Scientist: A tyrosine stands out on the helical face of our target, an antibiotic biosynthesis monooxygenase from Marinobacter, offering both a ring to pack against and a hydroxyl to hydrogen-bond with. The binder is a nanobody, numbered straight along its chain.

Target, possibly one domain of the protein: MIAREWKCRVPEAHSAGFTGYLYETGIKDSSATPGFLGAQIFRRSLPAKIELTLITYWDKLESIKAFAGNDISRARLYPEDEVYELEPDLSVQHYEVIEHQFSAEQRG

Starting nanobody: QVQLVESGGGLVQAGGSLRLSCAASGFTSKKPNSYWYRQAPGKEREWVAAIGRIFGTPEYADSVKGRFTISRDNAKNTVYLQMNSLKPEDTAVYYCYVVLGKSYWGQGTQVTVSA

Predicted structure:
């Protein structure tokens, strides 16, 4: 299992709006790609901004190429990012998931 | 054309309540991300509250958390700001702001809170 990590920052005012936009663009497109296993969005506060992290989970790197193209290290950006005053990372990191656990109560 | 009309402003005593409305026209079927901003005399415009179009998640500036509530009536294309426990420092012109592809500002409604 491979995790694909992308980070960005938005003003606090745009946190709720951009989170929904990220779902409509990043997650929905990824979930339509064969080999997609799941996604998470993390949020934390920074001075005057909110950092959002999109984690997508994949069965193998080859499946990510179908979503992101041959250079999987590049972020896939969308139109209208400018309206949210987005500060995107332009590159993404990939990790081998060697262990994960969720309680039975979180399944669902 | 997209138009935003704020209403519900006025004069109120400290500790009182007001409900602002922002009626949107010119949108066809999609709900925008919706925001309230305010500008006090001699100050910069500041963000107050937001509600996301996809999940309906509300967000608030620290200065209004627990006193103000943003909500949306999708049938009326209207966003509300319920303002409770008002303070003189809440005195400002309140602006509706929406995002759906493009961004749009309302004309503003005056809120005055007397001591």
């Amino acid at each position: 299992m491979i995790a694909r990590e992308w980070k960005c920052r938005v003003p606090e005012a745009h946190s709720a709006g951009f989170t929904g936009y990220l779902y409509e663009t990043g997650i929905k497109d990824s979930s339509a790609t064969p080999g997609f296993l799941g996604a998470q969005i993390f949020r934390r506060s920074l001075p005057a901004k909110i950092e959002l992290t999109l984690i997508t989970y994949w069965d193998k790197l080859e499946s990510i190429k179908a979503f992101a193209g041959n250079d999987i290290s590049r972020a896939r950006l969308y139109p209208e990012d400018e309206v949210y005053e987005l500060e995107p990372d332009l590159s993404v990191q990939h990790y081998e998931v060697i262990e994960h656990q969720f309680s039975a109560e979180q399944r669902g | 054309q997209v138009q935003l009309v704020e209403s519900g402003g006025g004069l109120v005593q400290a500790g009182g309540s007001l409900r602002l409305s922002c009626a949107a026209s010119g949108f066809t079927s999609k709900k925008p991300n919706s925001y309230w901003y305010r500008q006090a005399p001699g100050k910069e415009r500041e963000w107050v509250a937001a509600i996301g179009r996809i999940f309906g998640t509300p967000e608030y500036a620290d200065s209004v958390k627990g006193r103000f509530t943003i909500s949306r009536d999708n049938a009326k294309n209207t966003v509300y700001l319920q303002m409770n426990s008002l303070k003189p420092e809440d005195t400002a012109v309140y602006y509706c702001y929406v995002v759906l592809g493009k961004s749009y500002w309302g004309q503003g409604t005056q809120v005055t809170v007397s001591a």

How do they meet?

Colleague: Every structure and outcome here is a computed prediction, untested by experiment. That tyrosine is the target's Tyr84. In CDR1, the binder's Asn33 hydrogen-bonds to it and rests on target Gly17, while Tyr35 lies against target Ala13 and His14. In CDR2, Ile54 and Phe55 cover a helix around target Gly20, and Arg53 and Glu59 form salt bridges with target Glu24 and Arg43. Val99 in CDR3 meets target Val83 and Tyr84, and framework Trp47 leans on target Glu12 and Ala13.

Scientist: Taking that nanobody as the current lead, is Tyr35Phe/Tyr97Phe an improvement?

Colleague: No, a predicted setback, with no reliable placement on the target. Both replacements remove a hydroxyl. Tyr35 uses its own to bond with target His14, which Tyr97 only grazes, but either change could be responsible.

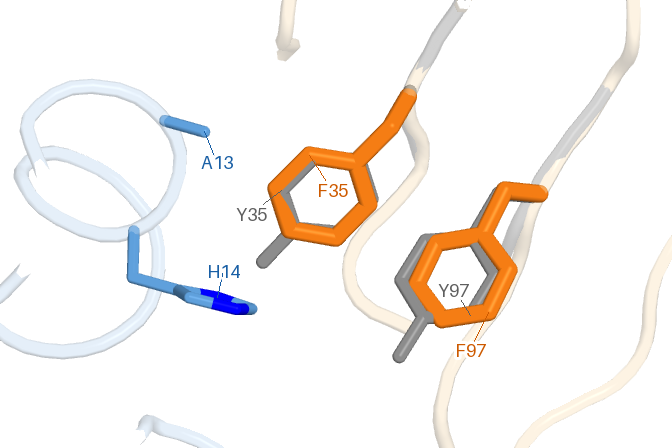
Tyr35Phe/Tyr97Phe overlaid on the earlier pose by target Ala13 and His14, with old side chains gray, new ones orange and target residues blue. Throughout, dashed lines are the polar contacts of just the one model drawn; the description keeps to bonds found in a majority of the models.

Scientist: Is Arg53His/Glu59Tyr a better binder?

Colleague: No, it is predicted to be poorer, and its position is uncertain. Histidine is short and mostly neutral, and tyrosine is uncharged, so giving up the salt bridges to target Glu24 and Arg43 is the likely cost.

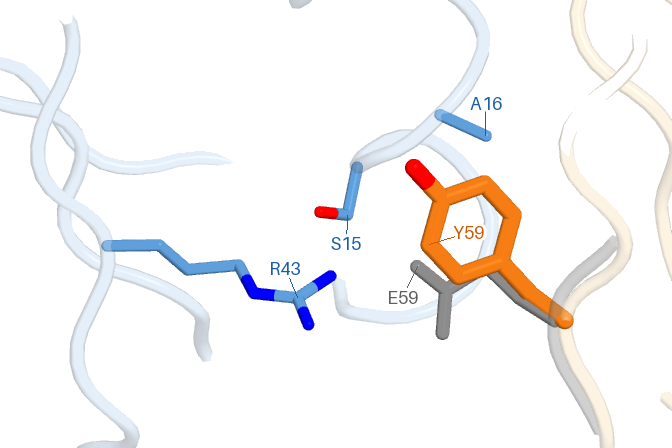
Glu59Tyr overlaid on the earlier pose by target Ser15, Ala16 and Arg43.

Scientist: Does Gly52Asp/Tyr97His improve recognition?

Colleague: No, predicted recognition worsens, and no clear arrangement emerges. The binder's Gly52 skims target Ala16 and Gly17, where a carboxylate may lack both room and a partner. The smaller ring at 97 could also contribute.

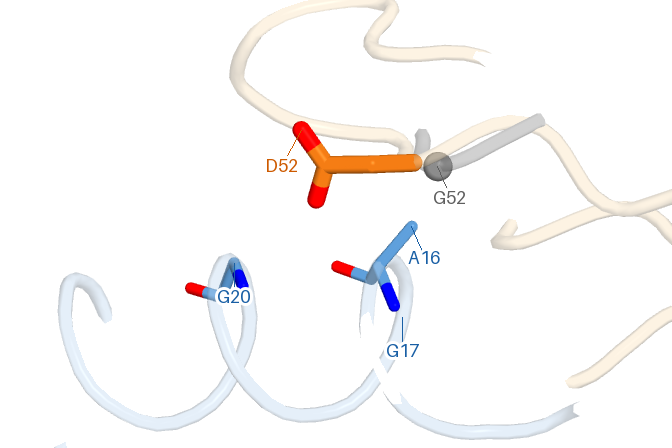
Gly52Asp near target Ala16, Gly17 and Gly20.

Scientist: Would Asn33Ser/Gly101Gln bind any differently?

Colleague: Yes, more weakly in the prediction, without a settled pose. Serine may be too short to reach target Tyr84 as Asn33 does, while glutamine adds bulk where Gly101 brushes target Glu80 and Val83.

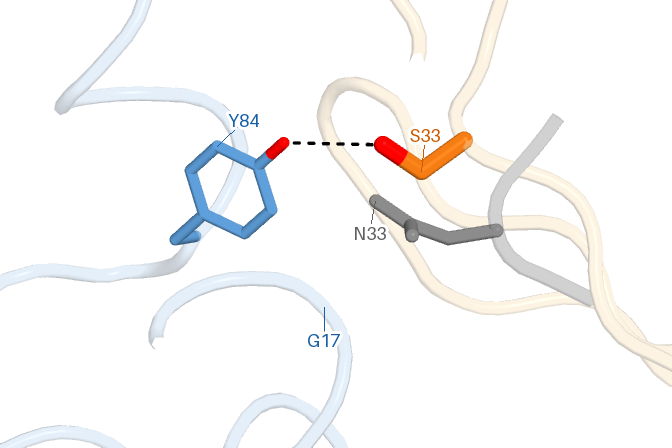
Asn33Ser beside target Gly17 and Tyr84.

Scientist: Which binds more tightly, Thr57Ile/Val99Ile or the current lead?

Colleague: Neither; the predictions are about level, so the lead stays. Ile57 grazes target Ala16 as threonine does, and Ile99 covers the same target Val83 and Tyr84 as valine. The binder's Asn33 gains a hydrogen bond to the backbone of target Gly17, while Phe55 loses its packing on target Gly20.

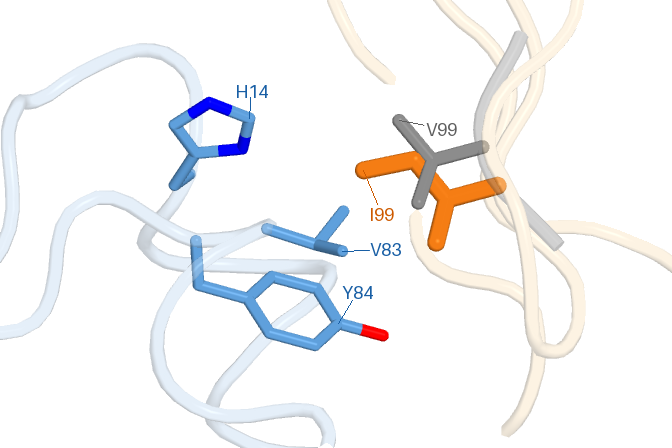
Val99Ile with target His14, Val83 and Tyr84.

Scientist: Does Arg53Lys/Val99Arg improve on the lead?

Colleague: No, it is predicted to fall behind, with no dependable fit. Lysine keeps the charge facing target Glu24 but has less reach than arginine. Arg99 brings a charge to the greasy patch of target Val83 and Tyr84, a plausible mismatch.

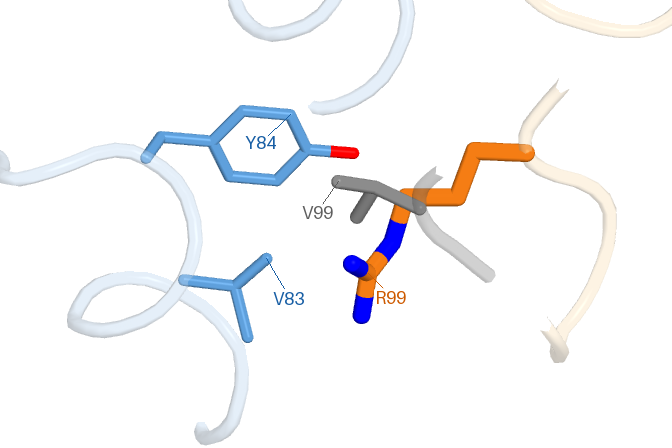
Val99Arg beside target Val83 and Tyr84.

Scientist: Is Gly52Pro/Tyr97Phe the better binder?

Colleague: No, the poorer one by prediction, and it cannot be placed with confidence. Proline restricts the backbone and may crowd target Ala16 and Gly17. As in the earlier step at 52, though, Tyr97 changes too, so glycine's importance remains unproven.

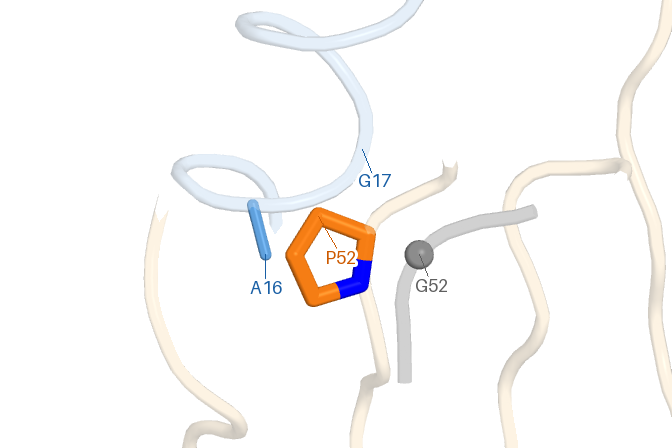
Gly52Pro near target Ala16 and Gly17.

Scientist: Does Thr57Tyr/Leu100Asn sharpen recognition?

Colleague: No, computed recognition declines and the pose becomes doubtful. The binder's Thr57 hardly reaches target Ala16, and Leu100 has no lasting target contact, so the contacts leave this unexplained.

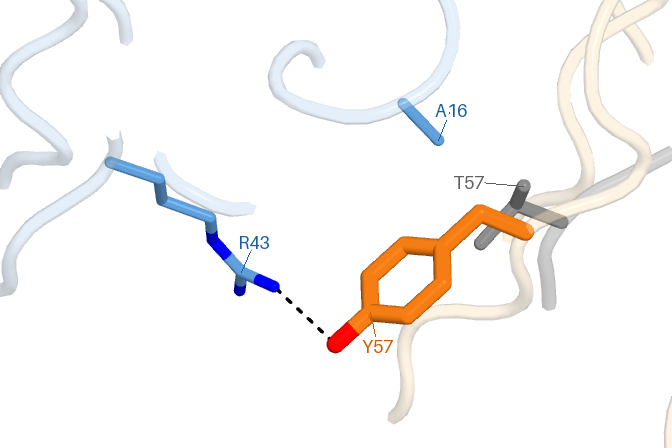
Thr57Tyr near target Ala16 and Arg43.

Scientist: Would Ile54Leu/Phe55Asn alter binding?

Colleague: Yes, it is expected to weaken, with no convincing complex. The binder's Phe55 spreads over target Thr19, Gly20 and Tyr23. Glycine leaves a flat spot on a helix that a ring can cover and a small polar asparagine probably cannot. Leucine also reshapes the side chain facing target Gly20 and Glu24.

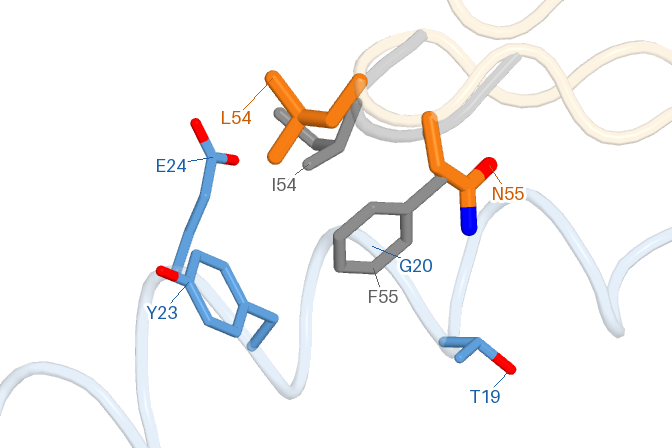
Ile54Leu/Phe55Asn overlaid on the earlier pose by target Thr19, Gly20, Tyr23 and Glu24.

Scientist: Between Ile54Arg/Glu59Gln and the current lead, which holds more tightly?

Colleague: The lead, by prediction; the variant has no well-defined position. Arginine might pair with target Glu24, but it trades away compact nonpolar packing on target Gly20. Glutamine keeps glutamate's shape without the charge that attracts target Arg43.

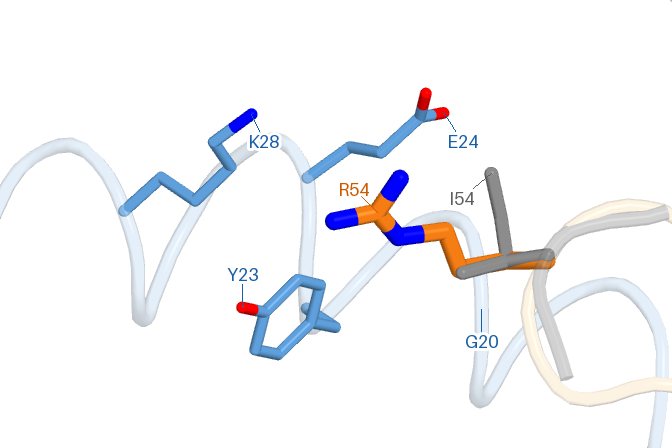
Ile54Arg overlaid on the earlier pose by target Gly20, Tyr23, Glu24 and Lys28.

Scientist: Is Ile54Thr/Gly101Trp an advance?

Colleague: No, a predicted loss, and its placement is unreliable. Threonine puts a hydroxyl into the packing against target Gly20, and tryptophan may be too large beside target Glu80. Either could explain it.

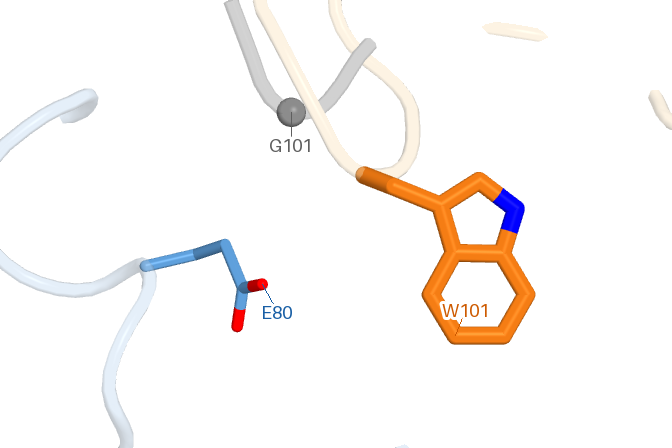
Gly101Trp beside target Glu80.

Scientist: Does Asn33Asp/Val99Ile make a better binder?

Colleague: Yes, a far better one in the prediction, and it becomes the current lead. Asp33 keeps the contact with target Gly17 and the hydrogen bond to target Tyr84, and now packs against that tyrosine too. The binder's Arg53 also gains a hydrogen bond to Tyr84, while Ile99 retains valine's partners.

A carboxylate is a strong acceptor for a tyrosine hydroxyl, and it might help position Arg53. Since Val99Ile brings no net gain alongside Thr57Ile, I suspect the aspartate, but neither replacement appears alone.

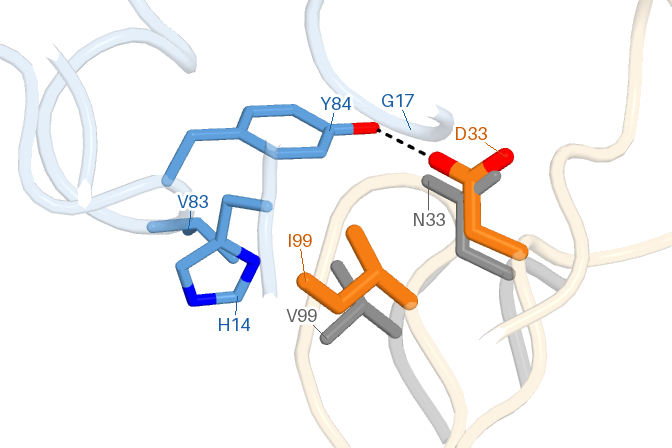
Asn33Asp/Val99Ile with target His14, Gly17, Val83 and Tyr84.

Scientist: From this lead, does Tyr97His/Ile99Val improve recognition?

Colleague: No, modelled recognition worsens. His97 loses tyrosine's light touch on target His14 and Val83, while Val99 still meets target Val83 and Tyr84. Both side chains shrink, so this edge of the interface may be less well filled.

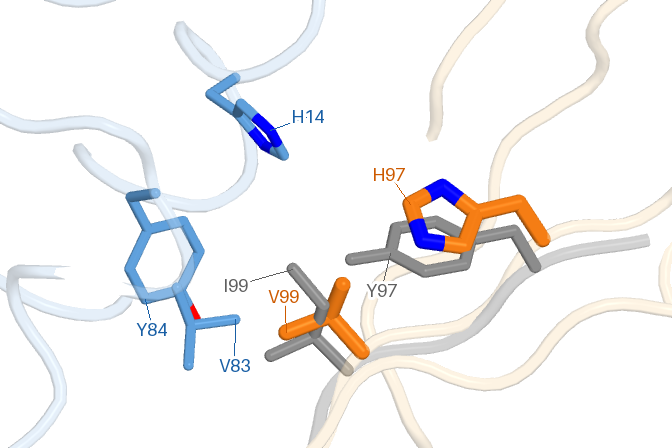
Tyr97His/Ile99Val with target His14, Val83 and Tyr84.

Scientist: Would Arg53His/Tyr97Trp change how it binds?

Colleague: Yes, predicted binding is much weaker, with no trustworthy pose. The binder's Arg53 now serves both target Glu24 and Tyr84, a span histidine is unlikely to manage. Tryptophan may also crowd target His14 and Val83.

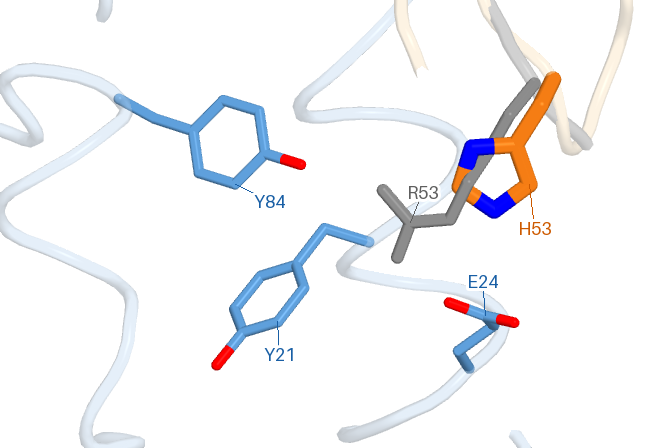
Arg53His overlaid on the earlier pose by target Tyr21, Glu24 and Tyr84.

Scientist: Which is tighter, Tyr35Ile/Ile54Val or the current lead?

Colleague: The variant is predicted to be, and it takes over as lead. Ile35 gives up tyrosine's hydrogen bond and packing with target His14 and rests on target Ala13, so that bond is dispensable here. Val54 still packs on target Gly20 and Glu24.

Elsewhere, the binder's Tyr97 settles against target His14, Glu59 packs on target Ala16, and Asp62 is no longer close to the like charge of target Glu12. The smaller side chains may together let the nanobody seat itself better.

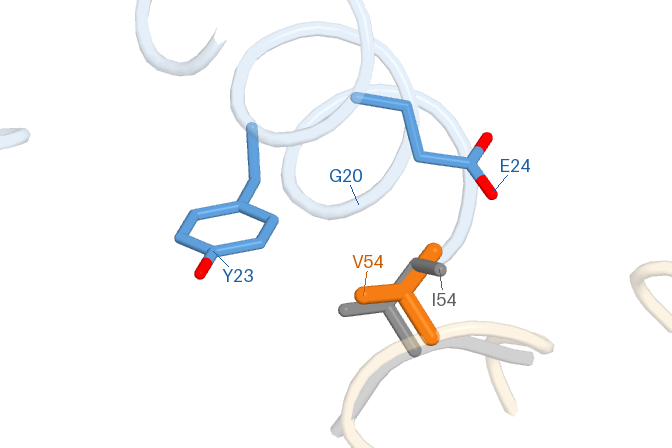
Ile54Val with target Gly20, Tyr23 and Glu24.

Scientist: Is Asp33Thr/Gly101Phe an improvement on that?

Colleague: No, a large predicted decline, leaving the pose unresolved. Threonine lacks the carboxylate that bonds with target Tyr84, and phenylalanine adds a ring close to target Glu80 and Val83. Their effects cannot be separated.

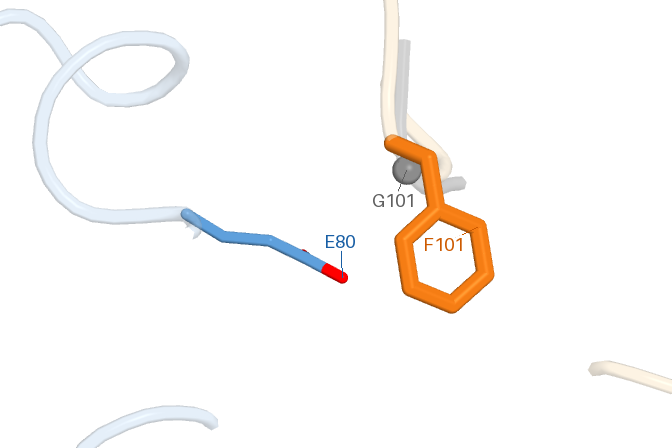
Gly101Phe overlaid on the earlier pose by target Glu80.

Scientist: Is Asp33Asn/Val54Ile the better binder?

Colleague: No, it is predicted to be far poorer, with no secure placement. Both replacements restore starting residues. Ile54 sits well enough in an earlier lead alongside Asp33, so suspicion falls on losing the charge beside target Tyr84, although Ile54 might fit less well now that Ile35 is present.

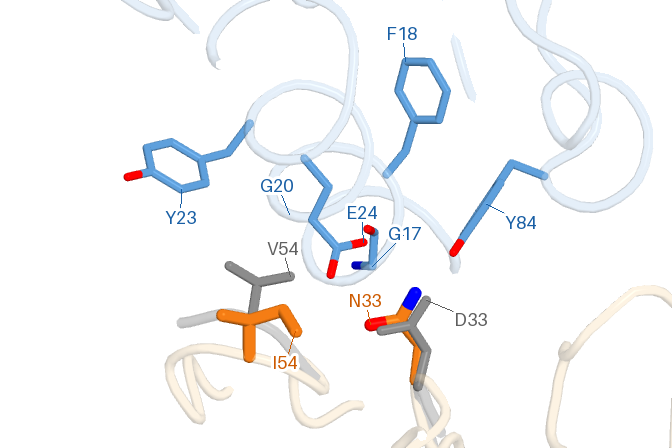
Asp33Asn/Val54Ile overlaid on the earlier pose by target Gly17, Gly20, Glu24 and Tyr84.

Scientist: Does Thr28Gly/Pro32Tyr help recognition?

Colleague: Yes, predicted recognition improves, making this the current lead. Neither position holds a steady target contact before or after, though the binder's framework Tyr37 gains packing on target Ala13. Adding glycine and removing proline may let CDR1 adjust just ahead of Asp33, but the contacts do not establish that.

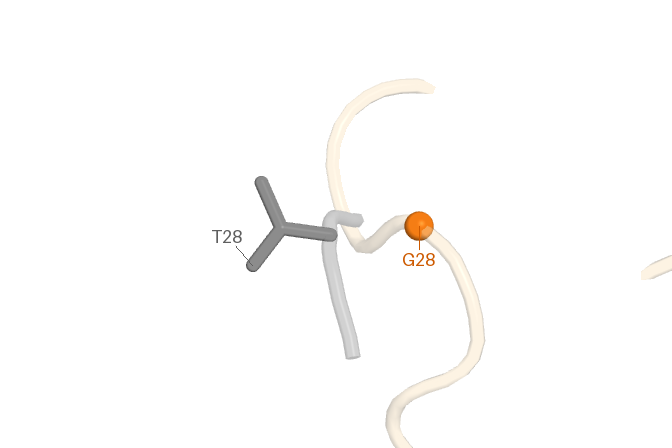
Thr28Gly, with no target residue close enough to be drawn.

Scientist: Would Val54Thr/Glu59His bind any differently?

Colleague: Yes, far more weakly by prediction, and no firm pose remains. In the lead, Glu59 packs on target Ser15 and Ala16, hydrogen-bonds to Ser15 and the Ala16 backbone, and pairs with target Arg43. Histidine is unlikely to reproduce all that. Threonine matches valine's shape but brings polarity against target Gly20.

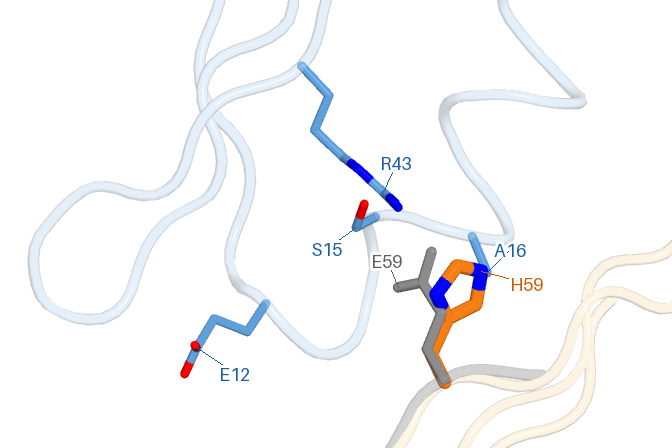
Glu59His overlaid on the earlier pose by target Glu12, Ser15, Ala16 and Arg43.

Scientist: Which design comes out best overall?

Colleague: The one carrying Thr28Gly/Pro32Tyr/Asn33Asp/Tyr35Ile/Ile54Val/Val99Ile. It is predicted to bind far better than the start, with a confidently modelled interface.

Its sequence: QVQLVESGGGLVQAGGSLRLSCAASGFGSKKYDSIWYRQAPGKEREWVAAIGRVFGTPEYADSVKGRFTISRDNAKNTVYLQMNSLKPEDTAVYYCYVILGKSYWGQGTQVTVSA

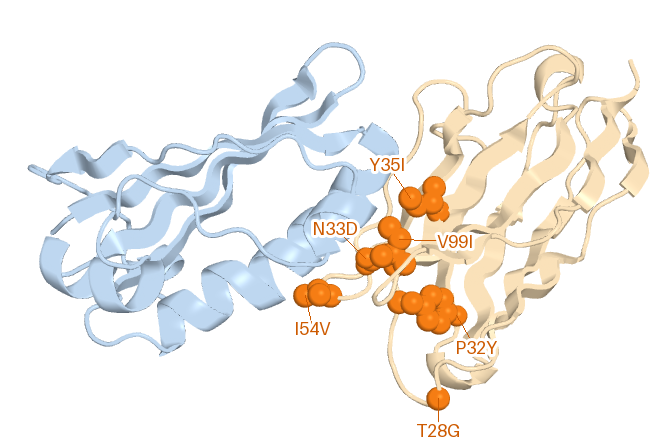
The final complex, with the target pale blue, the binder pale orange and side chains that differ from the start as orange spheres.

Scientist: So what does this target want from a binder?

Colleague: The predictions favor charged partners at three binder positions: aspartate at 33 for target Tyr84, arginine at 53 for target Glu24 and Tyr84, and glutamate at 59 for target Arg43, Ser15 and Ala16.

For packing, they favor valine at 54 and phenylalanine at 55 over the helix around target Gly20, and isoleucine at 99 on target Val83 and Tyr84. Ile35, Tyr37 and Trp47 gather around target Ala13, and Tyr97 meets target His14. Glycine is the safest choice at 52 and at 101, where the binder's backbone hydrogen-bonds to target Glu80. Loop residues away from the target, such as 28 and 32, can matter too.

They disfavor removing those three charges, putting polar or charged side chains at 54, 55 or 99, and adding bulk at 52 or 101. Because every step pairs two replacements, these preferences are firmer for the combinations than for any single position.